Target: archaeal 30S ribosomal protein S17.

Target sequence: MKKIEKKEEVSFTCNDKDCPSHGGLKLRGRTFKGTVVSKHEKRIAVEFERMIYIKKYERYARTKTKIHARLPKCAEKEVNIGDLVRVKECRPLSKIIHFAFLEKINGVKEE

Starting minibinder: SEEEENIKELEYLLYIQRIQIEELERELREIERSGGDESSKEYRDIRKDLEDDKKLYRKLLRIYRELKAAAEG

All structures and outcomes below were computed rather than measured, so real binding may differ.

## Variant 1: L13F, L24F

Both swaps lay in binder helix 1, where Leu13 touched target Phe32, Phe48 and Thr65, and Leu24 touched target Ile96. The pair was predicted to be harmless but no improvement, so the starting design remained the current lead. Phe13 kept the same partners and Phe24 added target His68; the extra aromatic surface apparently offered little.

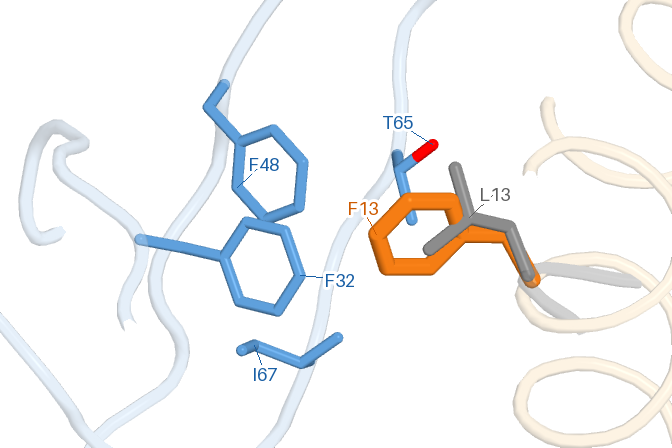
L13F, with the old side chain in gray, the new one in orange, and target Phe32, Phe48, Thr65 and Ile67 in blue. These views use one predicted model apiece and draw its polar contacts as dashes; the text goes by what most predictions agree on, which may be fewer bonds.

## Variant 2: D37S, I63V

Binder Asp37 sat in a loop without lasting target contact, while Ile63 in helix 2 rested against target Ala61 and Thr63. Affinity was expected to stay about the same, and the swaps were not kept. Ser37 remained uninvolved and Val63 held both contacts, suggesting that isoleucine's extra carbon was dispensable.

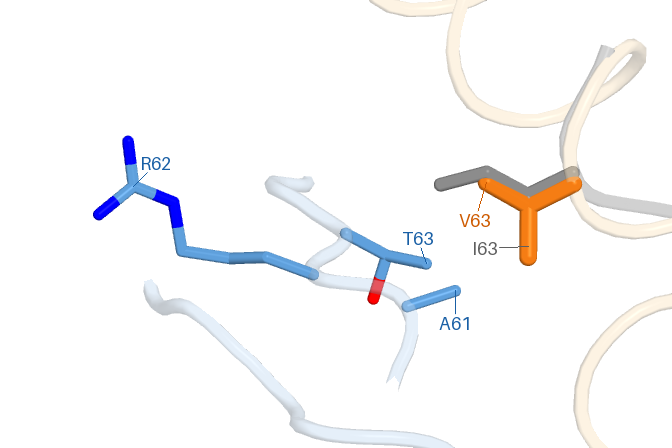
I63V beside target Ala61, Arg62 and Thr63.

## Variant 3: E23Y, L56K, I63V

Binder Glu23 touched target Ile96, Leu56 lay against target Lys64 and Lys66, and Ile63 met target Ala61 and Thr63. This variant was expected to be a stronger binder and became the current lead.

Tyr23 reached target Lys95 as well as Ile96. Binder Lys56 kept leucine's partners, added target Thr65 and formed a salt bridge with target Glu47. Lysine plausibly suited this spot because its long stem can pack while its tip pairs with an acid. Val63 again changed no contacts, so the other two swaps were the likelier contributors.

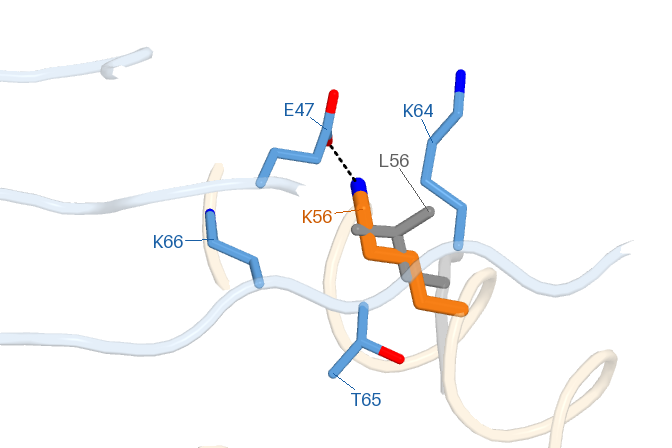
L56K among target Glu47, Lys64, Thr65 and Lys66.

## Variant 4: I16Y, I19W, L60Y

In binder helix 1, Ile16 and Ile19 both touched target His98; in helix 2, Leu60 touched target Thr63. The combination was computed to be highly unfavorable and was discarded. The binder could no longer be placed reliably, leaving no contacts to interpret. Three large rings may have overcrowded the binding face.

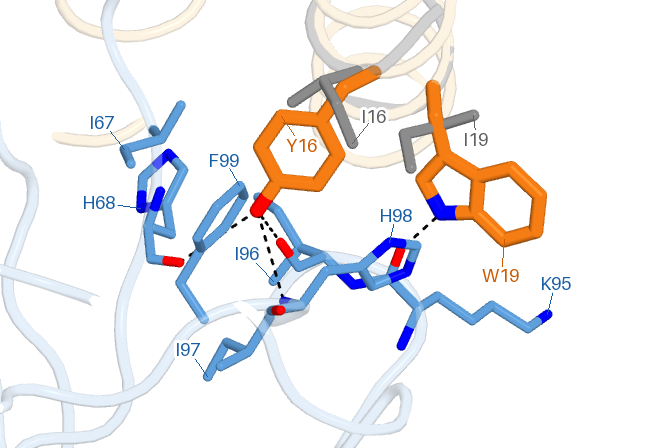
I16Y and I19W near target Ile96, His98 and Phe99.

## Variant 5: D49W, A70Y

In binder helix 2, Asp49 formed a salt bridge with target Lys66, and Ala70 nestled against target Lys56 and Tyr57. The swaps were predicted to be very harmful and were dropped. Trp49 found no stable partner, Tyr70 met target Lys55 instead, and binder Lys56 lost much of its packing. Both the missing charge pair and added bulk at the helix end could have unsettled helix 2.

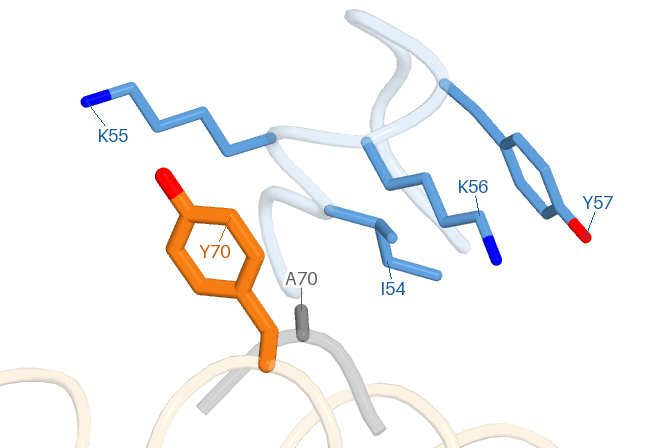
A70Y beside target Lys55, Lys56 and Tyr57.

## Variant 6: Q20A, K56I, L60I

Binder Gln20, in helix 1, hydrogen-bonded to the backbone of target Lys66 and touched target His68 and Ile96. Binder Lys56 paired with target Glu47 and lay along target Lys64 to Lys66, while Leu60 met target Thr63. A much weaker binder was expected, and the current lead stood.

Ala20 could not make the hydrogen bond, Ile56 lost the salt bridge, and Ile60 only grazed the target. Binder Leu13 also left target Phe32 and Phe48. Losses across both helices probably added up.

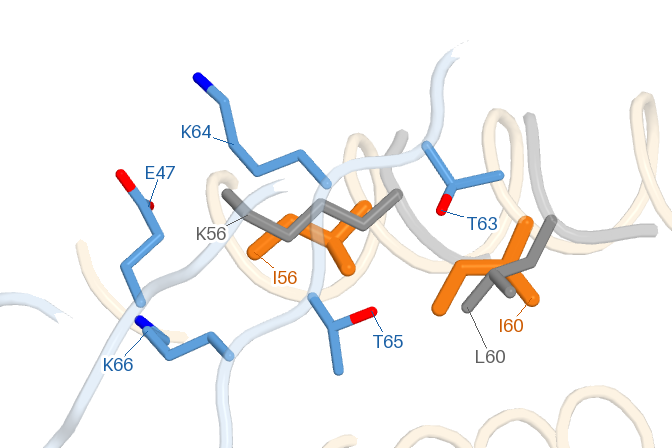
K56I and L60I with target Glu47 and Thr63 through Lys66.

## Variant 7: L10I, R26Y, A70Q

In binder helix 1, Leu10 touched target Ile52 and Arg26 sat near the similarly charged target Lys95. Binder Ala70 met target Lys56 and Tyr57. The set was expected to reduce affinity and was not kept.

Ile10 held its contact, while Tyr26 removed the repulsion but gained no partner. Gln70 hydrogen-bonded to the backbone of target Lys55, and binder Lys56 lost packing. As in variant 5, a larger residue at position 70 may have shifted helix 2.

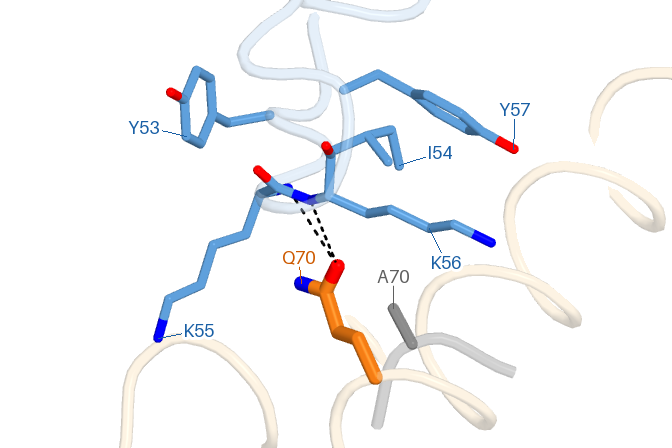
A70Q near target Ile54, Lys55, Lys56 and Tyr57.

## Variant 8: Y23M, K56F, L60I

Binder Tyr23 covered target Lys95 and Ile96, Lys56 paired with target Glu47, and Leu60 touched target Thr63. The change was computed to be roughly neutral, leaving the current lead in place.

Phe56 preserved lysine's packing without its salt bridge, and Ile60 stayed on target Thr63. Met23 touched target Arg43, His68 and Ile96, and binder Glu27 gained a salt bridge to that arginine. These gains may have offset the lost charge pair.

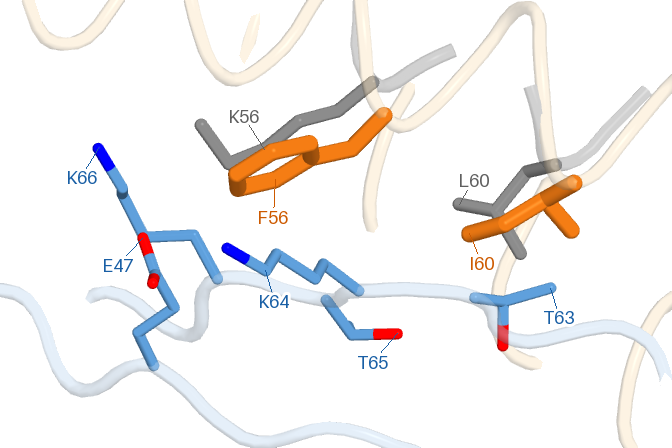
K56F and L60I facing target Glu47 and Thr63 through Lys66.

## Variant 9: Q20E, Y23N

Binder Gln20 bonded to the backbone of target Lys66, and Tyr23 lay over target Lys95 and Ile96. Replacing them was predicted to be harmful, so both stayed. Glu20 bonded to target His68 instead, and Asn23 touched only target Ile96. Charged glutamate cannot donate a hydrogen bond as an amide does, which may explain the lost backbone link.

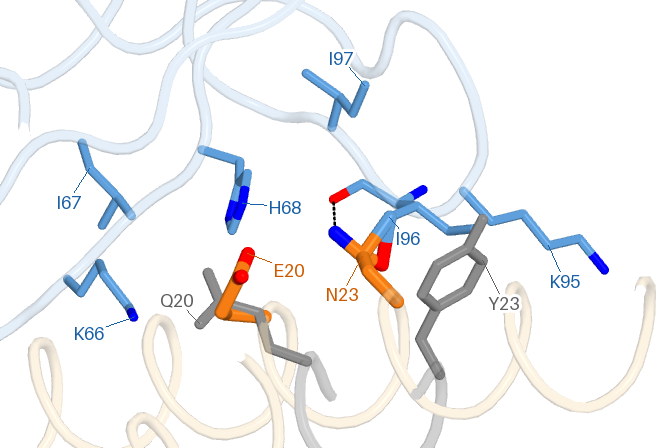
Q20E and Y23N near target Lys66, His68, Lys95 and Ile96.

## Variant 10: E9G, Q17M, D53P

In binder helix 1, Glu9 formed a salt bridge with target Arg50, and Gln17 brushed target Thr65 and Lys66. In helix 2, Asp53 paired with target Lys66. The variant was computed to be strongly unfavorable and was set aside.

Met17 rested on target Thr65, but both salt bridges vanished and binder Lys56 lost packing. Glycine and proline also tend to destabilize helices, which probably compounded the damage.

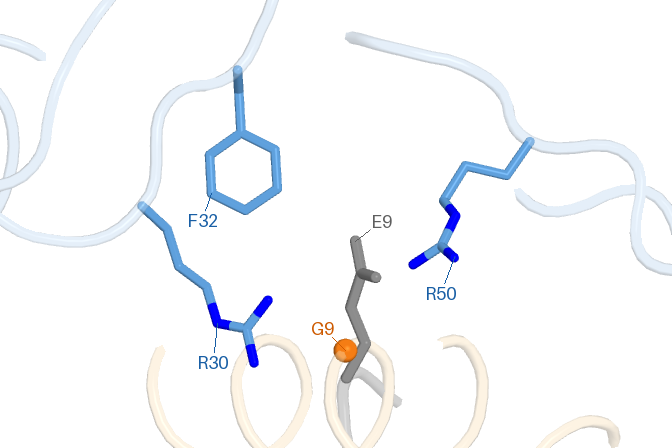
E9G beside target Arg30, Phe32 and Arg50.

## Variant 11: L13F, Q20H, A70V

Binder Leu13 touched target Phe32 and Phe48, Gln20 held the backbone of target Lys66, and Ala70 met target Lys56 and Tyr57. The result was expected to be a weaker binder and was not carried forward.

Phe13 reached target Thr65 and Ile67, but neighboring binder Tyr12 lost target Arg30 and Phe32. His20 traded the backbone bond for one to target His68, and Val70 lost target Tyr57. As in variant 9, bonding to His68 seemed a poor substitute, though that swap was not tested alone.

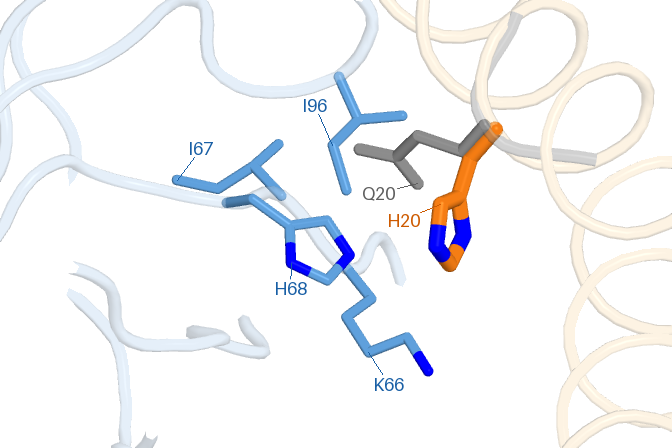
Q20H with target Lys66, Ile67, His68 and Ile96.

## Variant 12: Q20N, E66I

Besides its backbone bond, binder Gln20 touched target His68 and Ile96. Glu66, late in binder helix 2, formed a salt bridge with target Arg59. Together the swaps were expected to enhance affinity, and this variant became the current lead.

Asn20 gave up the packing but kept the bond to the backbone of target Lys66. Ile66 settled against target Ile54 and Tyr57, and binder Val63 gained target Ile52. Covering this hydrophobic patch plausibly outweighed the lost salt bridge.

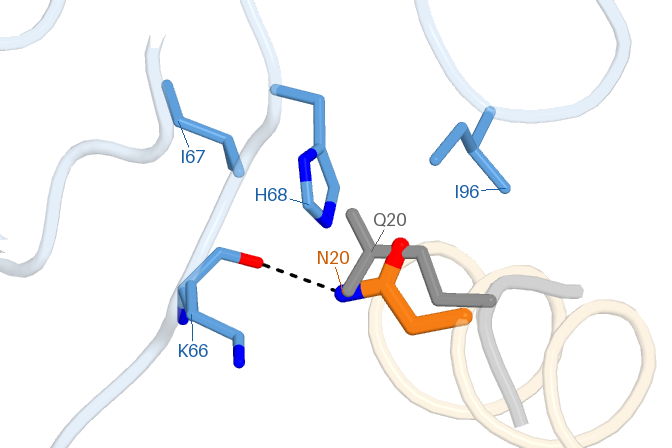
Q20N near target Lys66, Ile67, His68 and Ile96.

## Variant 13: Y23M, K56M

Binder Tyr23 touched target Lys95 and Ile96, and binder Lys56 still paired with target Glu47. The two methionines were predicted to be very harmful and were rejected.

Met23 touched target His68 and Ile96, and Met56 kept the packing without the charge. Binder Lys59 lost its hydrogen bond to the backbone of target Arg62, and Val63 left target Ile52. Unlike in variant 8, no replacement salt bridge appeared, which may partly explain the difference.

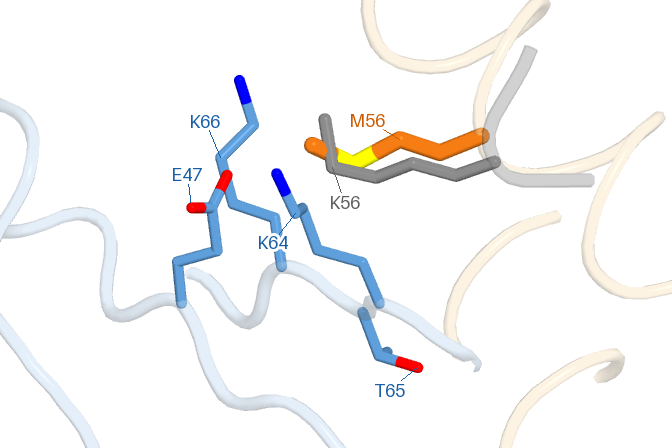
K56M among target Glu47, Lys64, Thr65 and Lys66.

## Variant 14: Q17Y, L60Q

In the current lead, Gln17 touched target Thr65 and bonded to the backbone of target Lys66, while Leu60 met target Thr63. These swaps were expected to reduce affinity sharply and were dropped.

Tyr17 hydrogen-bonded to the backbone of target Lys64 and Lys66, and Gln60 to target Thr65. However, binder Lys56 and Val63 lost packing, and binder Asp52, though now paired with target Lys66, approached the negative target Glu47. The new bonds may have come at the cost of the fit of helix 2.

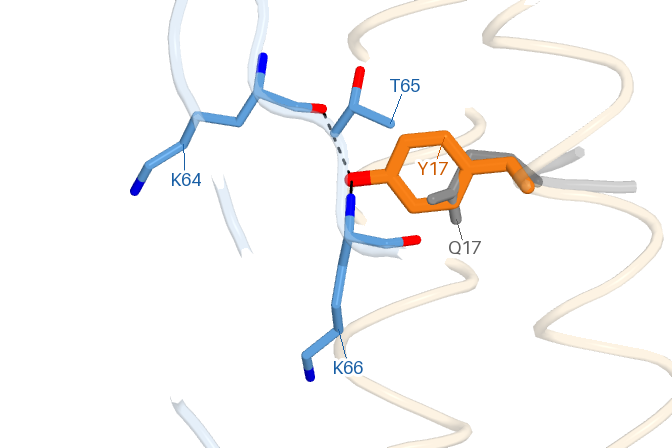
Q17Y beside target Lys64, Thr65 and Lys66.

## Variant 15: L13D, L60I

Binder Leu13 lay against target Phe32, Phe48 and Thr65, and Leu60 against target Thr63. The pair was computed to be favorable, making this the current lead.

Asp13 lost target Phe32 but formed a salt bridge with target Arg50 and a hydrogen bond with target Thr65. Ile60 kept leucine's contact, and binder Ile16 gained target Thr65. Despite its aromatic neighbors, position 13 seemed to have enough polar partners to reward an acid.

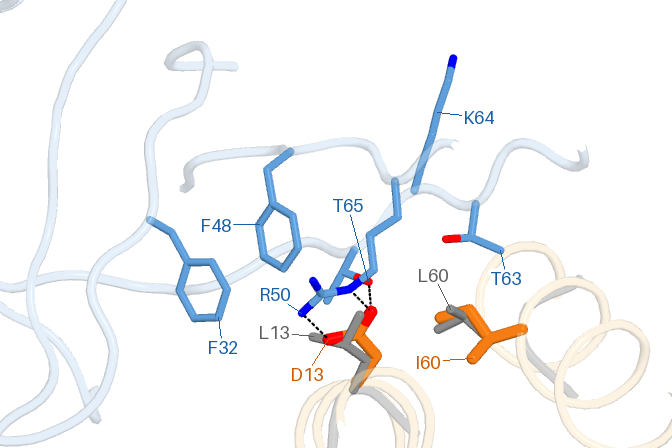
L13D and L60I with target Phe32, Phe48, Arg50, Thr63 and Thr65.

## Variant 16: D13L, N20Q

Two binder positions returned to their starting residues. Asp13 had engaged target Phe48, Arg50 and Thr65, and Asn20 the backbone of target Lys66. The reversal was predicted to be harmful, and the current lead was retained.

Leu13 regained target Phe32, and Gln20 kept the backbone bond while recovering target His68 and Ile96. This packing apparently did not repay the loss of aspartate's salt bridge and hydrogen bond.

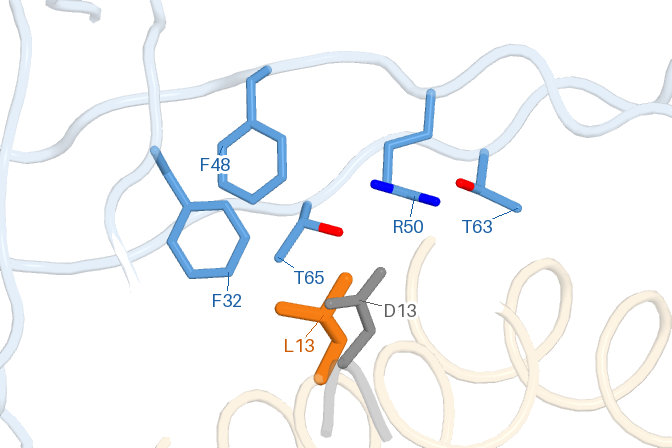
D13L near target Phe32, Phe48, Arg50 and Thr65.

## Variant 17: Y12E, Y23W, I66Y

Tyr12, in binder helix 1, lay among target Arg30, Phe32 and Phe99 and hydrogen-bonded to target Glu89. Binder Tyr23 touched target Ile96, and Ile66 touched target Ile54 and Tyr57. This variant was expected to be a far weaker binder and was discarded.

No dependable binding arrangement emerged, so contacts could not explain the result. Replacing a well-seated ring with an acid near target Glu89 was one possible cause, and the bulk of Trp23 and Tyr66 another.

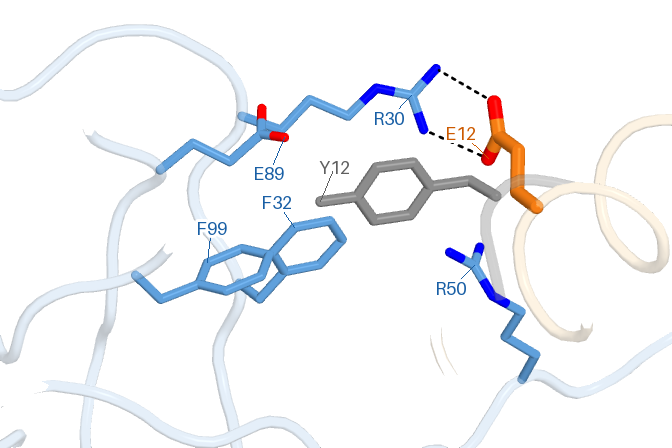
Y12E among target Arg30, Phe32, Arg50, Glu89 and Phe99.

## Final design

Variant 15 was the best overall, carrying L13D, Q20N, E23Y, L56K, L60I, I63V and E66I. It was expected to be a much stronger binder than the starting design, and its interface was predicted with confidence.

Final sequence: SEEEENIKELEYDLYIQRINIEYLERELREIERSGGDESSKEYRDIRKDLEDDKKKYRKILRVYRILKAAAEG

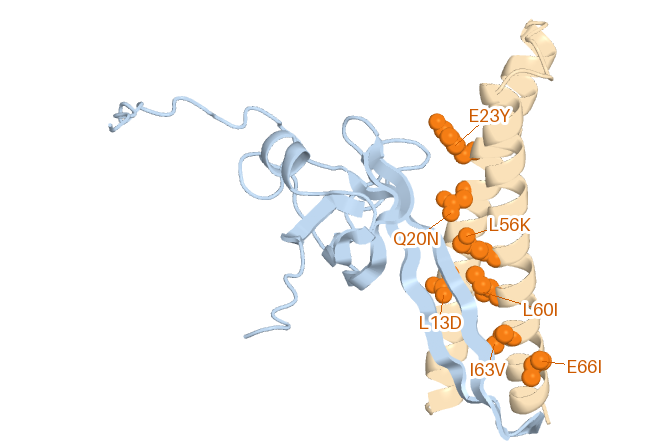
The final complex, with the target in pale blue, the binder in pale orange and side chains that differ from the start as orange spheres.

## What the predictions favored

On binder helix 1, the predictions favored tyrosine at 12 against target Phe32, Glu89 and Phe99, and acids at 9 and 13 facing target Arg50. Amides at 17 and 20 held the backbone of target Lys66, and tyrosine at 23 covered target Ile96.

On binder helix 2, they favored complementary charges, with Asp53 facing target Lys66 and Lys56 facing target Glu47, while Lys59 bonded to the backbone of target Arg62. Aliphatic side chains at binder positions 60, 63, 66 and 67 covered target Thr63, Ala61, Ile52, Ile54 and Tyr57.

Because swaps always came in groups, the cautions are inferences. The predictions argued against losing the backbone bond at position 20, removing the charge at 56 without compensation, enlarging Ala70, putting glycine or proline within the helices, and crowding several tyrosines or tryptophans into the interface at once.